A DUF2190 family protein and a nanobody against it: what each mutation does

The target is a DUF2190 family protein. Its sequence, and that of the nanobody (VHH) the work starts from, are given here, with residues numbered sequentially along each chain.

Target: MAMKTVKDSNLPIFVKQVEVPAGTKTGAFVVVGSIRGLAIQDARVGENGKSYVTVDTAAYIRIDGVAEAFAVGAPVYVKTDGSFTGTATGNTAVGYTDREKPAVAGKLFVQLTPGVTA

Starting nanobody: EVQLLESGGGLVQAGDSLRLSCAASGRTSSIYAMGWFRQAPGKEREFVAAISWSGGTTYYADSVKGRFTISRDNAKNTVYLQMNSLKPEDTAIYYCAALTVLRLGGPYKPEGYNYWGQGTQVTVSS

In silico complex, binder last:
Amino acid sequence: MAMKTVKDSNLPIFVKQVEVPAGTKTGAFVVVGSIRGLAIQDARVGENGKSYVTVDTAAYIRIDGVAEAFAVGAPVYVKTDGSFTGTATGNTAVGYTDREKPAVAGKLFVQLTPGVTA
Amino acid sequence: EVQLLESGGGLVQAGDSLRLSCAASGRTSSIYAMGWFRQAPGKEREFVAAISWSGGTTYYADSVKGRFTISRDNAKNTVYLQMNSLKPEDTAIYYCAALTVLRLGGPYKPEGYNYWGQGTQVTVSS
């Protein structure tokens, strides 16, 4: 499943640094609490010995190979295994899609929504 | 920080059962999943089982499906691995791990886990 930024937020206030496992690569979608997004660079070790990436929490992203259907405005969630779904129960909200997608493996476009999720 | 404490390992005979426990403490609200990995001498650490903290979704390696069951007790911040029909090839050090970052494939790979216990030995004799 490939993912990429279609449009960054162009606002530094939405760009956050988060601790991640060592070896995390550019383009990995990560969720740490209420902070989530695609890593815009490979993880780098900070002065404290921990690994960090930078994410744009309000980017507009594309996720390839999604089979589930989505209606315009549908919320998008990430599962524990890092895949994406329209099902809320047991999953972590990350944003919404502004485009209809049929139930065929294809591209899902997501507007990431920064902020605390319920 | 998350601290993990395993217990329940030991020496058993083939066909026996054993239950491992892993108690999590510290910042447990940051945990998305907990899992078990094992490492036999001369081999790489391999995935055994994982369970999501919310929703209770379970994940199993093919080699343990039908024999091992992972479960959790949210009140105690504890996960359990019930190991039935044990075989000599199950002999390994079993490690508990906590996943605090969601990413694709995370539950299956040791690189997806941020916190690790010190391990507990399971030995299955013929």

Nobody has measured binding here: the structures and the effects of mutations all come from a structure prediction model.

The predicted grip of the Val101→Ile + Gly112→Val variant on the target loosens by a large margin. Both positions are in CDR3. In the starting nanobody, Val101 sits against target residues Val20, Pro21, Val30 and Val32, while Gly112 only grazes Pro21. The model does not settle on a placement for either new side chain. Both mutations add bulk, which may crowd a contact that already fits, but the pair cannot be separated. The starting nanobody stays the current lead.

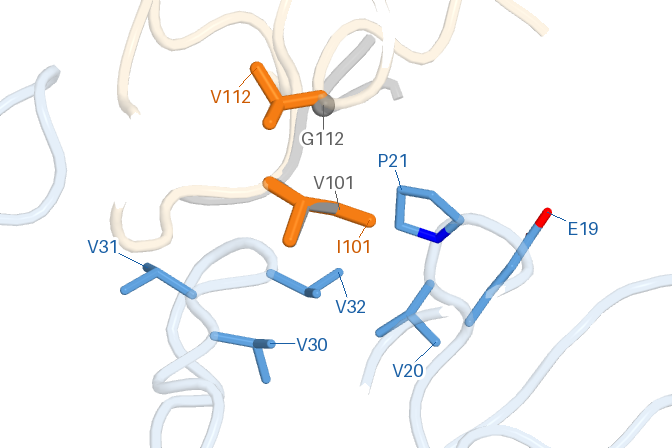
Close-up of Val101→Ile + Gly112→Val, with the old side chains in gray, the new ones in orange and target residues Glu19, Val20, Pro21, Val30, Val31 and Val32 in blue. Dashes in these pictures mark polar contacts in a single prediction; the discussion ignores those that don't recur across predictions.

Should Gly105→Asn be adopted, the target is predicted to be held more weakly. Gly105 is a CDR3 residue whose backbone hydrogen-bonds with the backbone of target Asp81. Asn105 has no reliable modelled position, so the fate of that bond is unclear. A plausible reason is size: glycine has no side chain to accommodate beside Asp81, and asparagine does. The mutation is dropped.

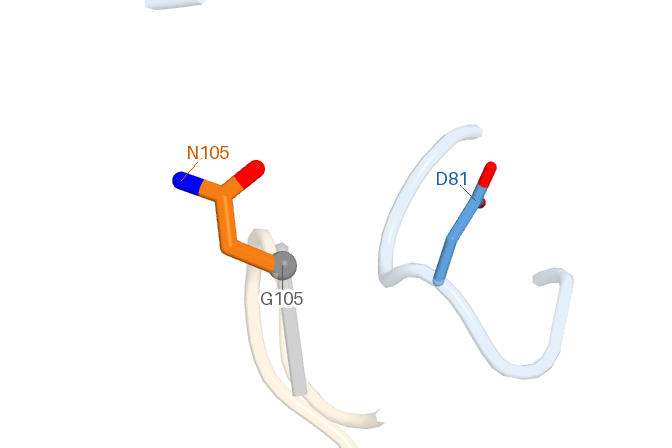
Close-up of Gly105→Asn beside target residue Asp81.

The complex between the target and the Ser52→Arg variant is predicted to bind far less tightly than the current lead. Ser52, in CDR2, rests against target Thr80. The model gives no dependable position for the arginine. Serine is small and arginine is long and charged, so the likely problem is fitting that bulk and charge where a compact side chain sat. Ser52 is kept.

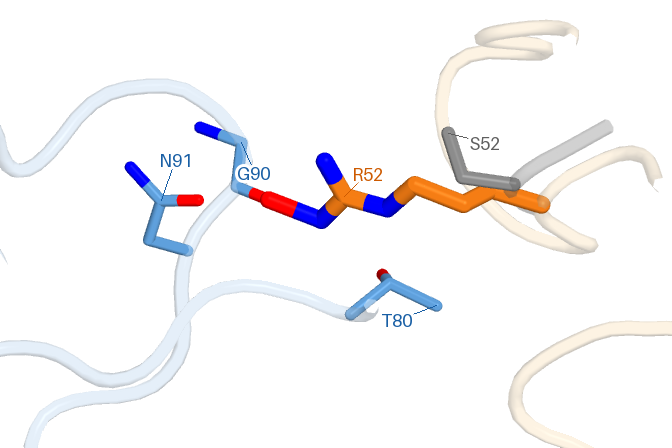
Close-up of Ser52→Arg with target residues Thr80, Gly90 and Asn91.

The predicted grip of the Ser54→Asn variant on the target loosens. Ser54 is also in CDR2, but it makes only marginal contact with target Gly90. The placement of Asn54 is uncertain, and so slight a starting contact does not explain the loss. The extra size of asparagine may matter, though nothing in the contacts confirms it. The lead remains unchanged.

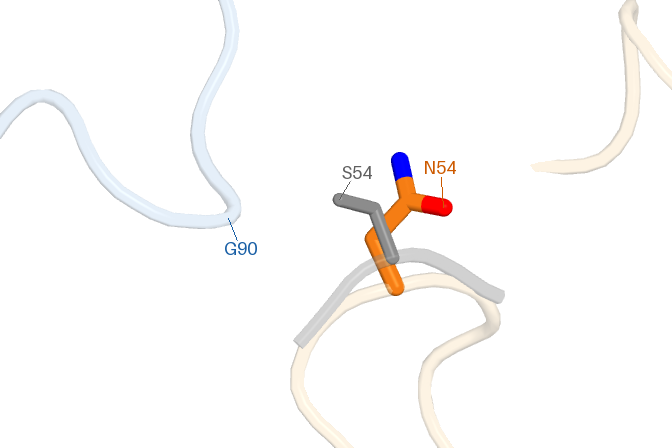
Close-up of Ser54→Asn near target residue Gly90.

Should Arg103→Ile be adopted, the target is predicted to be held more tightly. Arg103, in CDR3, makes a hydrogen bond to target Thr24. Isoleucine gives that up and lies against Pro21 and Val30 instead, while neighboring Leu102 gains a contact with target Val78. The likely reason is polarity: an uncharged, greasy side chain suits proline and valine better than a charged one, and here that seems to outweigh a hydrogen bond. This variant becomes the current lead, and Ile103 is carried forward.

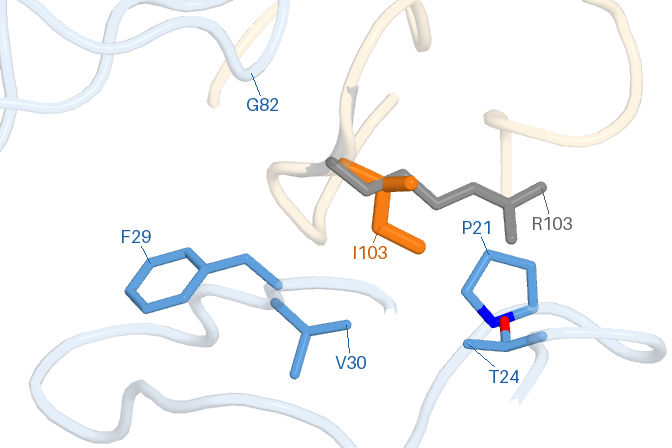
Close-up of Arg103→Ile with target residues Pro21, Thr24, Phe29, Val30 and Gly82.

The complex between the target and the Tyr59→Asp + Gly105→Arg variant is predicted to bind far less tightly than the current lead. Tyr59, in CDR2, lies against target Asp81, the same residue that the backbone of Gly105 bonds to from CDR3. Neither replacement has a trustworthy modelled position. An aspartate near Asp81 would put two negative charges close together, while Arg105 brings an opposite charge but also a great deal of bulk. Which mutation does more harm cannot be told. Neither is kept.

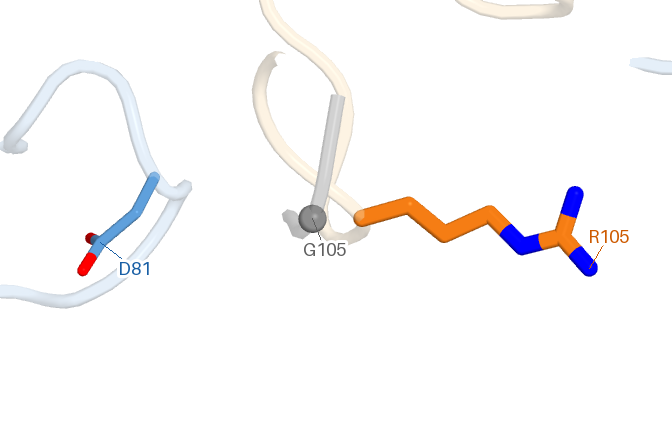
Close-up of Gly105→Arg beside target residue Asp81.

The predicted grip of the Ile103→Leu variant on the target neither tightens nor loosens. Leu103 touches the same two target residues as Ile103 did, Pro21 and Val30. The two side chains are equally large and equally hydrophobic, which probably explains why the swap makes so little difference. Ile103 stays in the lead.

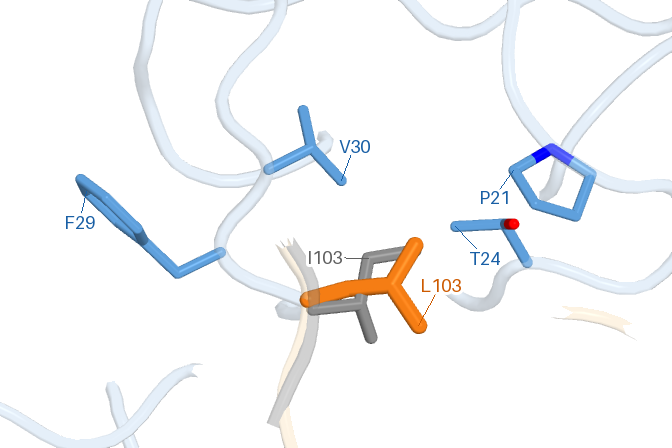
Close-up of Ile103→Leu with target residues Pro21, Thr24, Phe29 and Val30.

Should Ser52→Lys be adopted, the target is predicted to be held much more weakly. Ser52 still sits in CDR2 against target Thr80, and the model cannot place the lysine with confidence. Like arginine at this position, lysine is long and positively charged, so the same inference applies: the site seems to suit something short and neutral. Ser52 is retained.

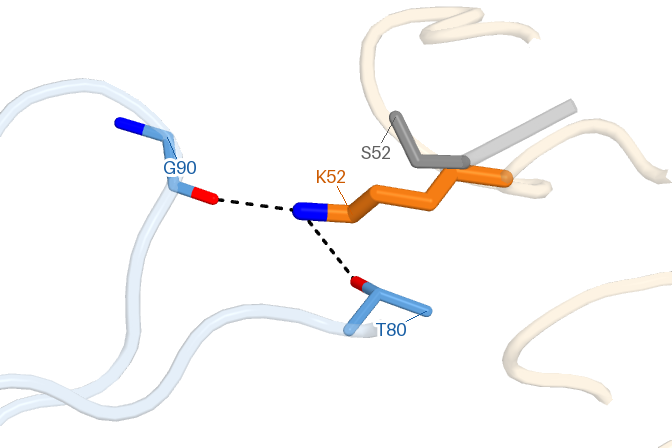
Close-up of Ser52→Lys with target residues Thr80 and Gly90.

The complex between the target and the Pro107→Leu variant is predicted to bind more tightly than the current lead. Pro107 is in CDR3, against target Thr80 and Asp81, and Leu107 touches the same pair. What changes is nearby: the binder's Leu104 now reaches target Gly82. Leucine is more flexible than proline, which may let the loop settle better, though the contacts do not prove it. Leu107 joins Ile103 in the new lead.

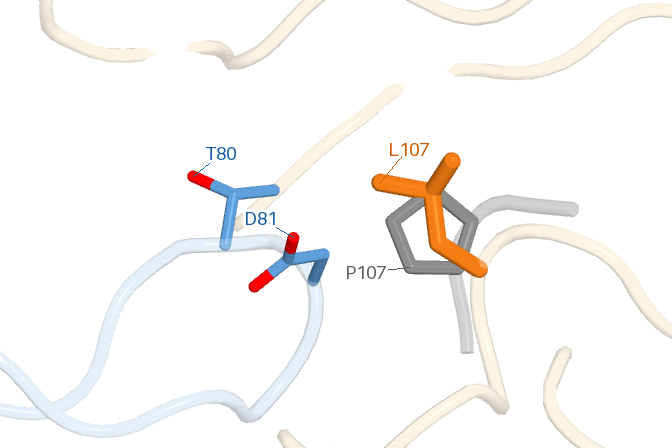
Close-up of Pro107→Leu with target residues Thr80 and Asp81.

The predicted grip of the Tyr32→Phe + Asn114→Ala variant on the target tightens. Tyr32, in CDR1, uses its side chain to hydrogen-bond to the backbone of target Gly33. Phe32 lacks the hydroxyl and lies against target Val31 instead. Asn114, in CDR3, only brushes Val20 and Pro21, and Ala114 has no lasting contact with the target. Elsewhere, Ser52 gains a hydrogen bond to Thr80. A nonpolar ring beside valine is a reasonable explanation, but the two mutations arrive together and the gain cannot be assigned to either. Both are carried forward in the new lead.

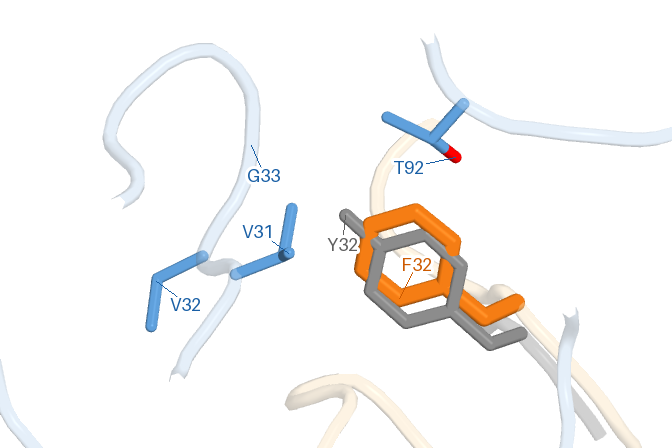
Close-up of Tyr32→Phe with target residues Val31, Val32, Gly33 and Thr92.

Should Phe32→Gly be adopted, the target is predicted to be held much more weakly. The phenylalanine's contact with target Val31 disappears, leaving Gly32 with a faint touch on Thr80. The hydrogen bond between Ser52 and Thr80 is also lost. Val101 makes a contact with target Val20 and Leu104 one with Met1, but these do not make up the difference. The simplest reading is that glycine has no side chain to replace the hydrophobic ring. Phe32 stays.

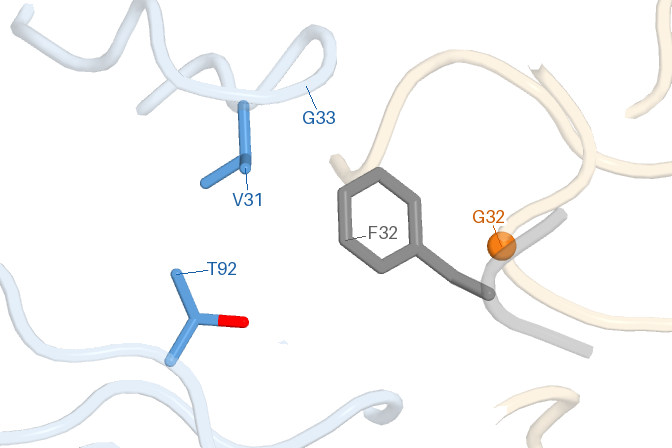
Close-up of Phe32→Gly with target residues Val31, Gly33 and Thr92.

The complex between the target and the Leu99→Ser variant is predicted to bind far less tightly than the current lead. Leu99 lies at the start of CDR3 and has only a glancing contact with target Thr80, while Ser99 has no settled position. Such a small contact does not account for so large a loss. Leucine may instead help hold the loop in shape through its hydrophobic side chain, a role that polar serine would fill poorly, but this is a guess. Leu99 is kept.

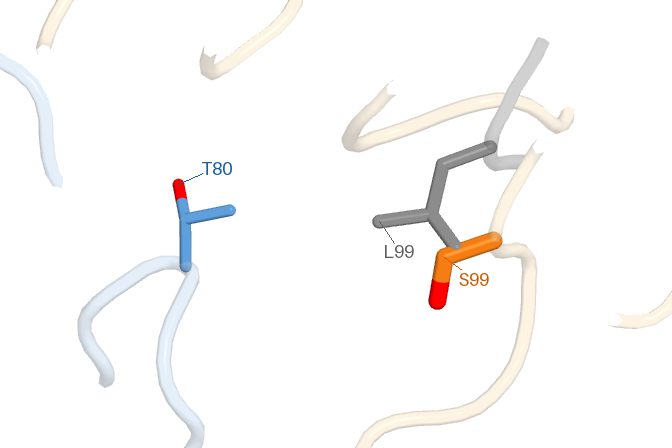
Close-up of Leu99→Ser near target residue Thr80.

The predicted grip of the Gly112→Ser variant on the target neither tightens nor loosens. Residue 112, late in CDR3, touches target Pro21 only lightly, with glycine or with serine. Serine is small, so it probably adds too little to help or hinder. The lead keeps Gly112.

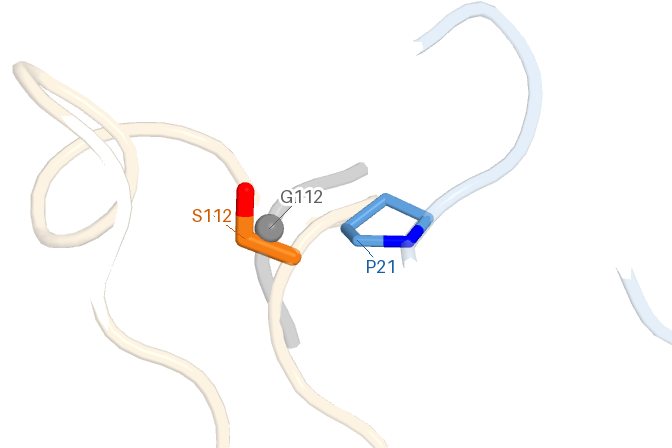
Close-up of Gly112→Ser near target residue Pro21.

Should Ser54→Arg be adopted, the target is predicted to be held about as tightly as before. In CDR2, Ser54 grazes target Gly90, whereas Arg54 reaches past it to graze Ala118. One marginal contact replaces another, and alanine offers arginine's charge no partner, which fits the lack of change. Ser54 remains.

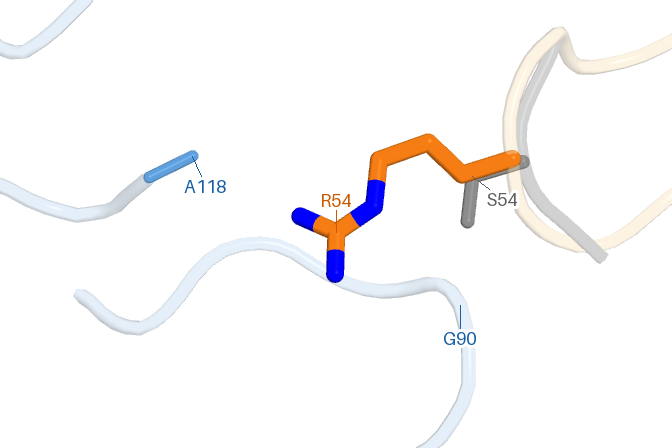
Close-up of Ser54→Arg with target residues Gly90 and Ala118.

The complex between the target and the Tyr59→Glu + Ile103→Val variant is predicted to bind far less tightly than the current lead. In the lead, Tyr59 lightly touches Thr80 and Asp81, and Ile103 lies against Thr24, Ala28 and Val30. Glu59 puts a negative charge near the negative Asp81, while the shorter Val103 keeps only Val30. The hydrogen bond from Ser52 to Thr80 goes too. Charge repulsion and lost hydrophobic contact are both likely contributors, and their shares are unknown. Neither mutation is kept.

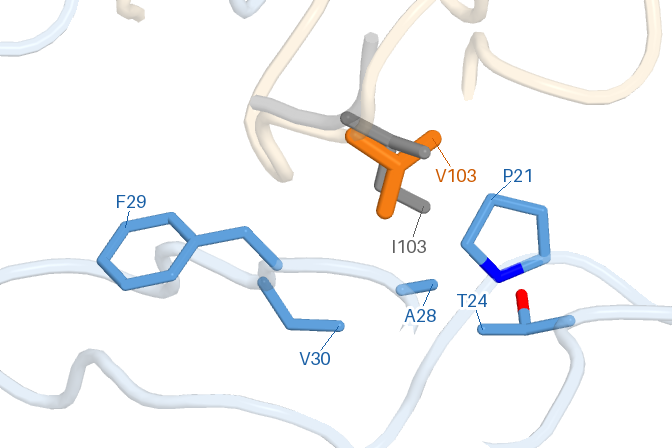
Close-up of Ile103→Val with target residues Pro21, Thr24, Ala28, Phe29 and Val30.

The predicted grip of the Glu111→Leu + Gly112→Tyr variant on the target loosens. Both residues are in CDR3, and both only skim target Pro21 in the lead. Leu111 skims Pro21 and Ala22, and Tyr112 rests more fully on Pro21. More contact therefore does not mean a better prediction here. The bulk of tyrosine may disturb the loop, but the contacts do not show it, and the pair is not separated. The lead is unchanged.

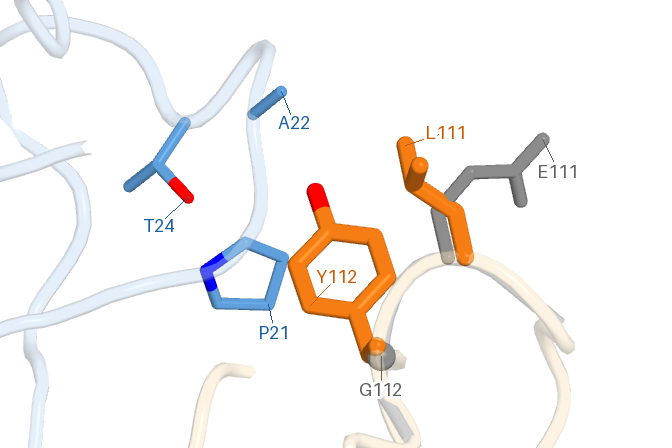
Close-up of Glu111→Leu + Gly112→Tyr with target residues Pro21, Ala22 and Thr24.

The best design overall is therefore the lead carrying Tyr32→Phe, Arg103→Ile, Pro107→Leu and Asn114→Ala. It is predicted to bind far more tightly than the starting nanobody, with moderate confidence in its modelled interface.

Final nanobody: EVQLLESGGGLVQAGDSLRLSCAASGRTSSIFAMGWFRQAPGKEREFVAAISWSGGTTYYADSVKGRFTISRDNAKNTVYLQMNSLKPEDTAIYYCAALTVLILGGLYKPEGYAYWGQGTQVTVSS

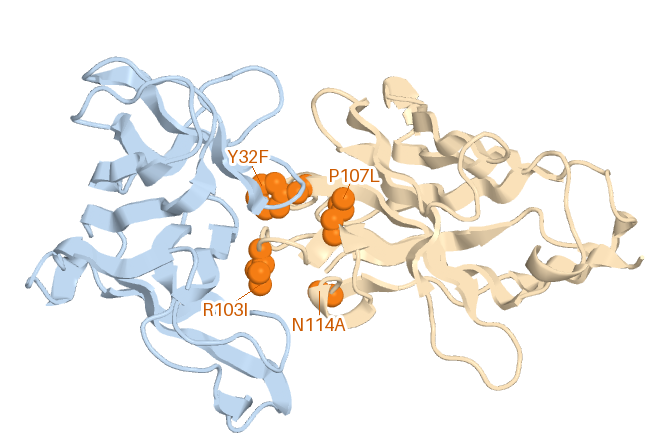
The whole final complex, with the target in pale blue, the binder in pale orange and the side chains that differ from the start as orange spheres.

What this target wants, as far as the predictions go, is a mostly hydrophobic CDR3 with a few well-placed polar contacts. At 103 they favor isoleucine or leucine, which suit Pro21 and Val30, over arginine; valine fails only alongside Tyr59→Glu, so its own effect is open. Leucine is favored over proline at 107. Val101 and Leu102 also lie on the target's valines, and Leu102 shares a backbone hydrogen bond with Val31. Isoleucine at 101 is tried only in a losing pair.

At 32, the predictions favor an aromatic side chain over none. Phenylalanine does well beside Val31, but its advantage over tyrosine is not isolated from Asn114→Ala. At 52 they favor small, neutral serine near Thr80, and long, positively charged side chains are best avoided. Glycine is favored at 105, where the backbone bonds with Asp81. Acidic residues at 59 look risky near that same aspartate, though both were tested only in pairs. Leu99 is worth keeping despite its slight contact. Position 112 accepts serine, while the larger side chains appear only in losing pairs. Position 54 gives no clear rule: asparagine does worse in the starting nanobody, and arginine changes little in a later lead.